Nanobody substitutions at the interface with an I36 peptidase inhibitor

The target is a peptidase inhibitor of family I36 from Actinoplanes, possibly a single domain of it: MRSKIRLRWLASPVVSLMCVAGIQAPAYAANDVVKCNLTPSGGPHCQTGTISPNSSGHWIRVYAVNVQYVAVRDSDTNVRVFYNAAGSVGPVAVYGLYGRYYASAARNGNSAGFVQICNYTDVHGEPCVVF

The starting nanobody, numbered sequentially rather than by an antibody scheme, is: QVQLQESGGGLVQPGGSLRLSCAASGSISSFLANGWYRQAPGKQRELVAAIVTGGITFYADSVKGRFTISRDNAKNTVYLQMNSLKPEDTAVYYCTALDSYNLGKYWGQGTQVTVSS

Modelled complex:
């Protein structure tokens, strides 16, 4: 039958059902940097908050300075996706990431250090590294 | 009280070289990290190069292969060797240090680098 079939009559109910079916905006990873500090007066370990990976490339960059070790773990599965015990590392990208992640680190003796992980670079590709 | 003093800036033609020095009033072996930032007029300050305990270095992509950061513990000095300079490298250059005790951050007063034909 002709275009007068009024596709409008079907669109309204179907659209309503799709809206009721839960309009969940895709979980876009916000650009984020999370850091934890280690100092002699603090505890022997630190843990960052969690971030999602870069939404396009599914990576997290890791930057650690003067730590005994750094690890990055999936916060839900506890799978370790990165480990380094050389004191300082990065910035280095870890790829293939689809969960939420945190970093943890141990203080290197009685000196300060820190860990930072990030999921973005700036418009010119500059690393997410500052101290 | 830690003080950092930059020197070695100046006017240079494109393709030229300069070496910046950053003298520290305290032992540089007590720093967790040393770095060079730069700020061009109307732009945000950006990290150019860093060197951390253990000798690991980091460079901004715009300077990689042209600039080299180093430390000389005996002279208590951090260097930035700048080769193949471009007009885009024109900025005030600041040295920085991060102490190994409380993550205190210190800045020099800056030195002007101007690259122009």
């Amino acid at each position: 039958m002709r275009s007068k079939i009024r596709l409008r009559w079907l669109a309204s109910p179907v659209v309503s059902l799709m809206c009721v079916a839960g309009i969940q905006a895709p979980a876009y990873a916000a650009n984020d940097v999370v850091k934890c500090n280690l100092t002699p007066s603090g505890g022997p370990h630190c843990q960052t908050g969690t971030i999602s990976p870069n939404s396009s490339g599914h990576w997290i960059r890791v930057y650690a300075v003067n730590v005994q070790y750094v690890a990055v773990r999936d916060s839900d599965t506890n799978v370790r996706v990165f480990y380094n015990a050389a004191g300082s590392v990065g910035p280095v990208a870890v790829y293939g990431l689809y969960g939420r992640y945190y970093a943890s680190a141990a203080r290197n003796g009685n000196s300060a250090g820190f860990v930072q992980i990030c999921n973005y670079t700036d418009v010119h590709g500059e690393p997410c590294v500052v101290f | 009280q830690v003080q950092l003093q930059e020197s070695g800036g100046g006017l240079v033609q494109p393709g030229g070289s300069l070496r910046l020095s950053c003298a520290a009033s305290g032992s540089i072996s007590s720093f967790l990290a040393n770095g060079w930032y730069r700020q061009a007029p109307g732009k945000q300050r950006e990290l150019v190069a860093a060197i951390v305990t253990g000798g690991i270095t980091f460079y901004a992509d715009s300077v990689k292969g042209r600039f080299t950061i180093s430390r000389d513990n005996a002279k208590n000095t951090v260097y930035l060797q700048m080769n193949s300079l471009k007009p885009e490298d024109t900025a005030v250059y600041y040295c920085t240090a991060l102490d190994s005790y409380n993550l205190g951050k210190y800045w020099g007063q800056g030195t002007q680098v101007t690259v122009s034909s």

All structures and all changes in binding described here, whatever their direction, are computed rather than measured.

The first mutant changes Thr53 to Asn in CDR2 and Asp99 to Phe in CDR3. Thr53 grazes the target's Asn66 and Ser88, and Asp99 its Ala112. Predicted affinity decreases sharply relative to the starting design, which remains the reference. No reliable pose emerges, so neither substitution can be singled out.

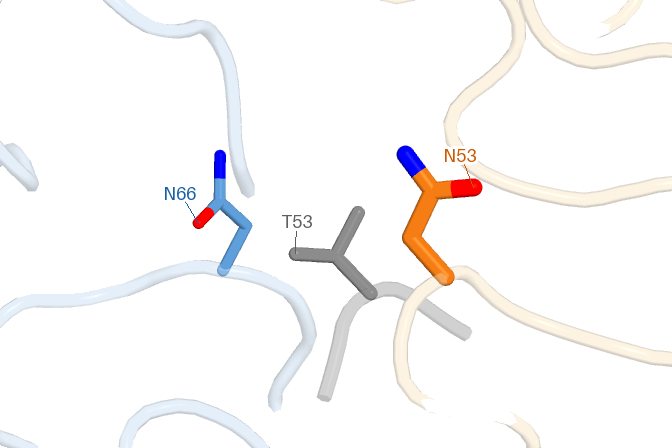
Thr53 to Asn beside Asn66, with the old side chain gray, the new one orange and target residues blue. Dashes in these pictures mark polar contacts in a single prediction; the text counts only contacts that most of the models share.

The next mutant combines Gly35 to Ala in CDR1 with Leu103 to Ala in CDR3. Gly35 lightly touches target Phe131, while Leu103 rests against target Asn37, Thr39 and Ala112. The modelled interaction gets much weaker, and the nanobody cannot be placed with confidence. Lost leucine packing or crowding by the added methyl group could be responsible.

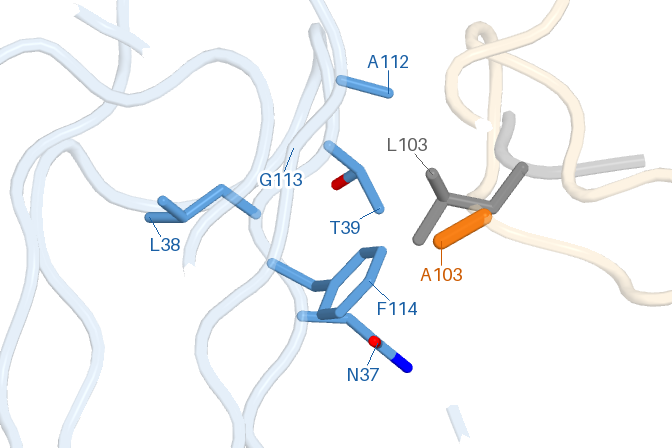
Leu103 to Ala, with target Asn37, Thr39, Ala112 and their neighbours.

Asn34 to Met in CDR1 is paired with Ser100 to Ile in CDR3. Asn34 just reaches target Phe131, and Ser100 forms a main-chain hydrogen bond with target Ala112. The predicted effect is negative. Both contacts persist and the nanobody's Thr96 now meets Phe131, so the contacts leave the decline unexplained.

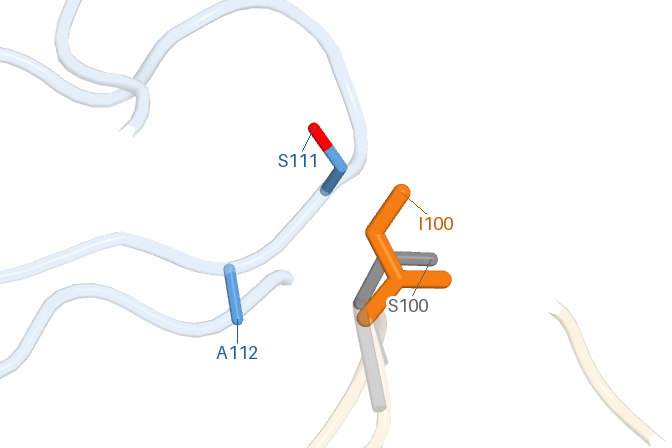
Ser100 to Ile near target Ser111 and Ala112.

Ile56 to Leu in CDR2 accompanies Asn102 to Pro in CDR3. Ile56 lies against target Ser88, and Asn102 brushes target Thr39 and Ala112. This mutant is expected to be a far weaker binder, and its pose is uncertain. Proline may distort the loop, although the leucine could also contribute.

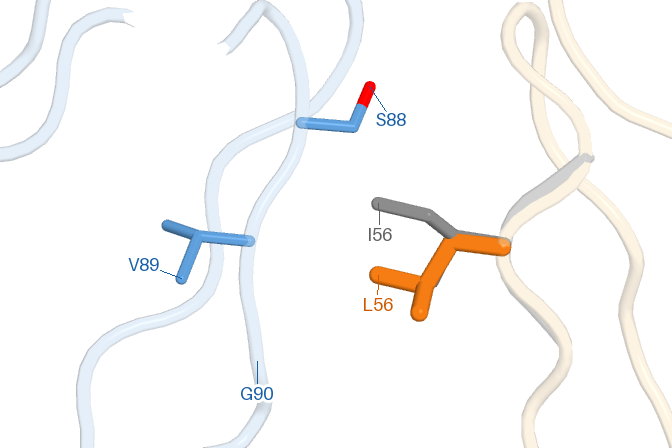
Ile56 to Leu, laid onto the reference pose, with target Ser88, Val89 and Gly90.

Phe58 to Ile replaces a CDR2 ring resting on target Pro91, while Asp99 to Ser alters the residue skirting target Ala112. The pair is predicted to destabilize the complex. Ile58 touches target Tyr63 as well as Pro91, and Ser99 stays peripheral, so no lost contact accounts for the result.

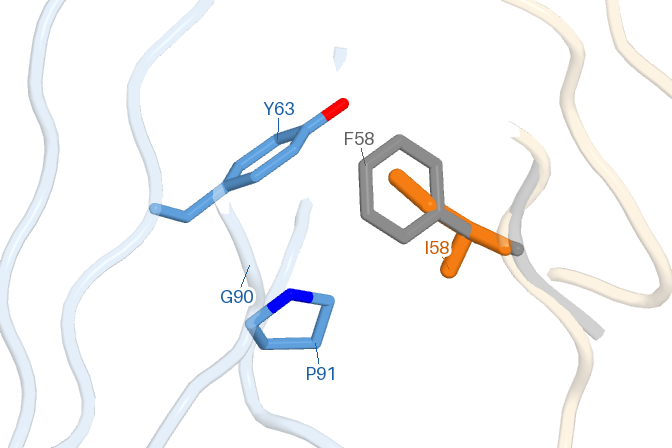
Phe58 to Ile, with target Tyr63, Gly90 and Pro91.

Phe58 to Arg changes the same Pro91 contact on its own. Predicted affinity decreases. Arginine still lies against the proline but finds no acidic partner, so in this setting it probably gives up aromatic packing without any return on its charge.

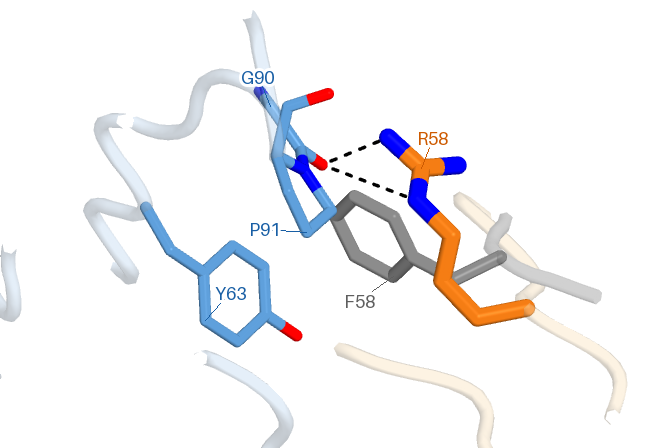
Phe58 to Arg, with target Tyr63, Gly90 and Pro91.

Ile56 to Tyr puts an aromatic ring in place of the side chain touching target Ser88. The modelled interaction gets weaker. Tyr56 makes no lasting contact, suggesting that the ring cannot settle against the target in this arrangement.

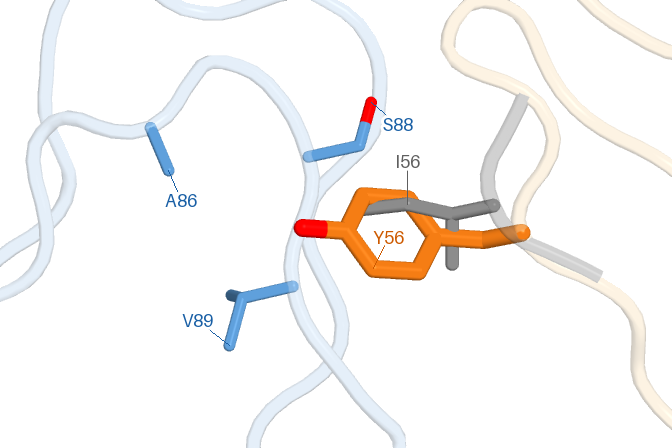
Ile56 to Tyr near target Ala86, Ser88 and Val89.

Leu32 to Trp in CDR1 is tested with Ser100 to Val. Leu32 nestles against target Val65, Asn66 and Phe114, and Ser100 bonds to Ala112 through the backbone. The predicted effect is strongly negative, with no dependable pose. Tryptophan may be too large for the leucine's site, though its effect is not separated from that of valine.

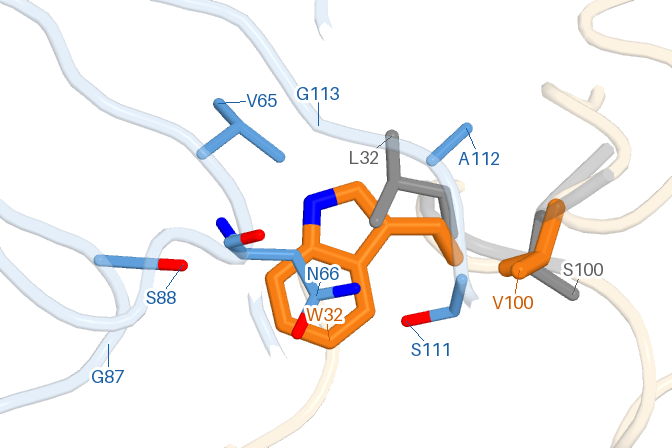
Leu32 to Trp and Ser100 to Val, laid onto the reference pose, with target residues including Val65, Asn66 and Ala112.

Asp99 to Ser and Ser100 to Ile are now combined, changing adjacent residues that respectively graze and hydrogen-bond to target Ala112. A weaker binder is expected. Ile100 keeps the bond and reaches target Ser111, while the nanobody's Tyr37 gains packing on Phe131 and its Ala60 and Asp61 meet target Glu126. These additions do not explain the loss, and the starting design is still the reference.

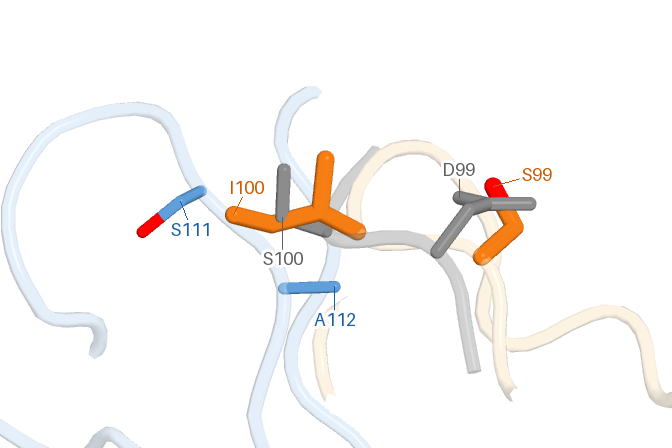
Asp99 to Ser and Ser100 to Ile, with target Ser111 and Ala112.

Ala33 to Leu enlarges a CDR1 side chain that touches target Phe131. The substitution is predicted to stabilize the complex, and this mutant becomes the reference. Leu33 reaches target Val65 and Phe114, plausibly filling hydrophobic space that alanine leaves open. The nanobody's Phe58 moves from Pro91 to Val65 and Phe131, its Asp61 forms a salt bridge with target Arg61, and its Leu98 and Lys105 lose their packing on Phe131.

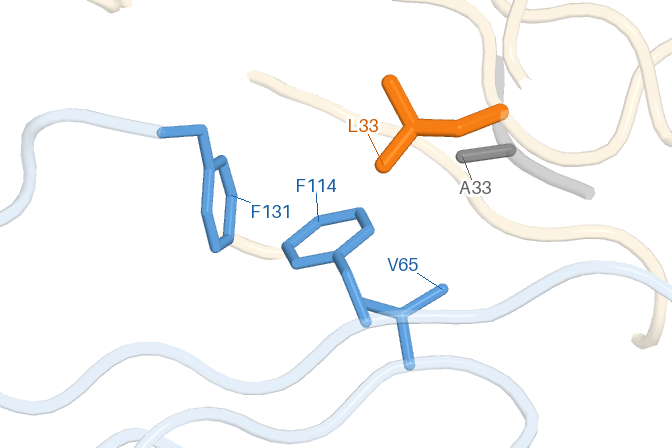
Ala33 to Leu among target Val65, Phe114 and Phe131.

Ile56 to Tyr is repeated with Leu33 present, again replacing a contact with target Ser88. Predicted affinity increases greatly, and the tyrosine joins the reference. It lies along target Ser88 and Val89 and hydrogen-bonds to the backbone of Gly90. Since only Leu33 distinguishes this mutant from the earlier tyrosine mutant, the rearrangement around the leucine probably brings this target loop within reach.

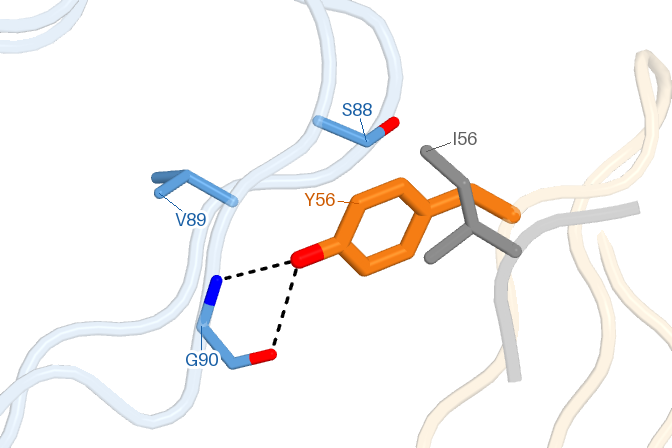
Ile56 to Tyr, with target Ser88, Val89 and Gly90.

Phe58 to Arg is next combined with Thr96 to Trp in CDR3. In the reference, Phe58 touches target Tyr63, Val65, Gly90 and Phe131, whereas Thr96 has no persistent contact. The modelled interaction gets stronger, and both substitutions are carried forward. Arg58 lies against target Tyr63 and Pro91, forms a salt bridge with Glu126 and hydrogen-bonds to the backbone of Pro127 and Cys128. Trp96 and the nanobody's Tyr37 press on Phe131, and framework Gln44 engages target Val123 and His124, although Leu33 leaves Val65. Arginine now has the polar partners it lacked earlier, which may help, but the gain belongs to the pair.

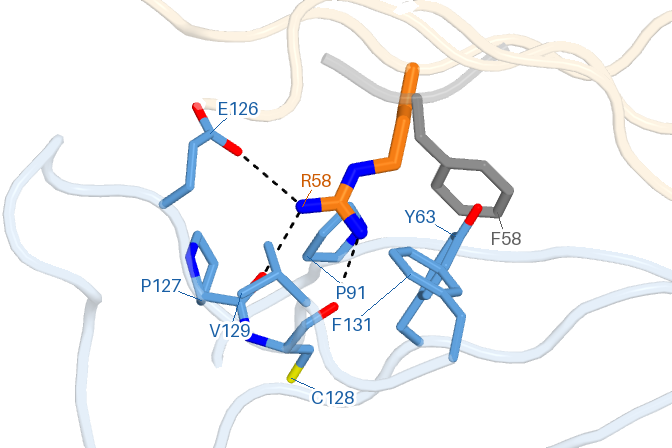
Phe58 to Arg, with target residues including Tyr63, Pro91, Glu126, Pro127 and Cys128.

Leu33 to Ala reverts the residue now lying against target Phe114 and Phe131. Relative to the updated reference, the predicted effect is strongly negative. Alanine retains only Phe131, and the pose shifts. The nanobody's Ala50 and Val52 move onto Phe131 as Tyr37 leaves it, and Gln44 loses Val123 and His124. Leucine thus appears to help set the orientation on which other contacts depend.

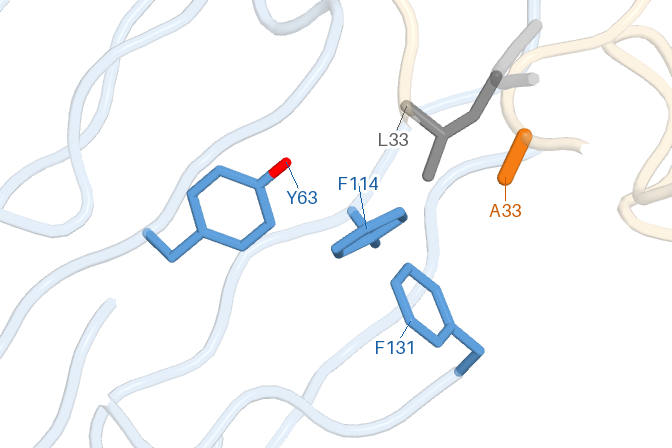
Leu33 to Ala, with target Tyr63, Phe114 and Phe131.

Asn102 to Gln lengthens a side chain that only brushes target Thr39. The mutant is expected to be a much weaker binder. Gln102 hydrogen-bonds to target Thr39 and Ser41, but the nanobody's Leu32, Leu33 and Leu47 lose their contacts with Ala112, Phe114 and Val129, respectively. The new bonds at the edge seem to come at the expense of central hydrophobic packing.

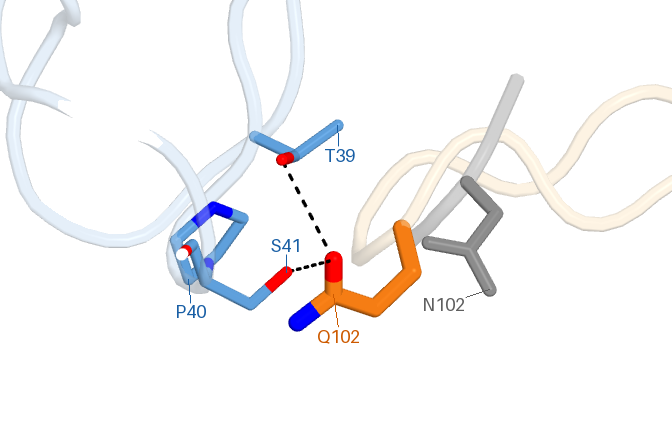
Asn102 to Gln beside target Thr39, Pro40 and Ser41.

Trp96 to Val removes the indole ring resting on target Phe131. Predicted affinity decreases steeply. Valine makes no sustained contact, and although the nanobody's Lys105 moves against Phe131, Leu33 loses Phe114 and Gln44 loses Val123 and His124. This supports a role for tryptophan itself, probably because a short side chain cannot span the gap.

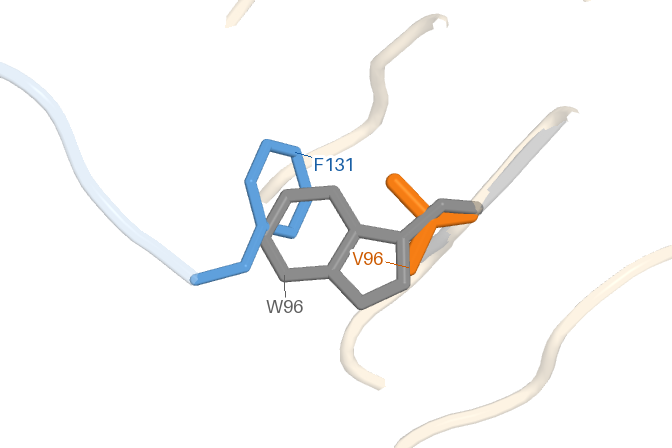
Trp96 to Val near target Phe131, with the reference laid onto the mutant's pose.

The best design overall carries Ala33 to Leu, Ile56 to Tyr, Phe58 to Arg and Thr96 to Trp. Its interface is modelled with confidence, and it is expected to be a far stronger binder than the starting nanobody.

Its sequence is: QVQLQESGGGLVQPGGSLRLSCAASGSISSFLLNGWYRQAPGKQRELVAAIVTGGYTRYADSVKGRFTISRDNAKNTVYLQMNSLKPEDTAVYYCWALDSYNLGKYWGQGTQVTVSS

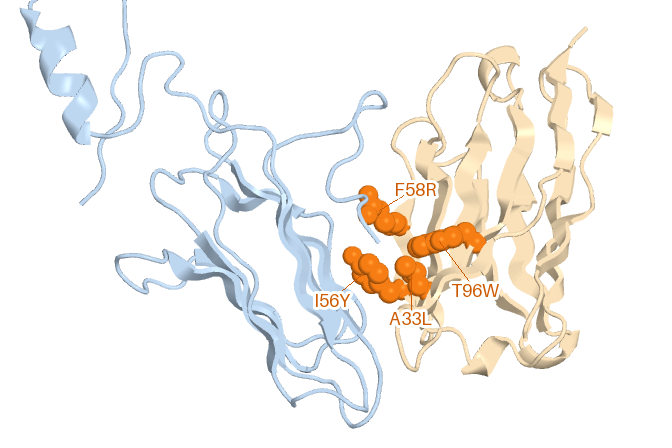
The final complex, with the target pale blue, the nanobody pale orange and the substituted side chains as orange spheres.

The predictions favor a binder that surrounds the target's C-terminal Phe131 and nearby Phe114 with large hydrophobic side chains, particularly leucine at 33 and tryptophan at 96, supported by Tyr37 and Leu47. With Leu33 in place, they favor tyrosine at 56, offering a ring and a hydrogen bond to the target's Ser88 to Gly90 loop. Arginine at 58 is favored alongside these substitutions, where it can reach target Glu126 and the adjacent backbone. The nanobody's Leu32 and Leu103, its Ser100 backbone bond to Ala112 and its Gln44 contact with His124 complete the modelled site, although their individual contributions are not isolated. The changes to avoid are small side chains at 33 or 96, glutamine at 102, and Tyr56 or Arg58 introduced alone into the starting design.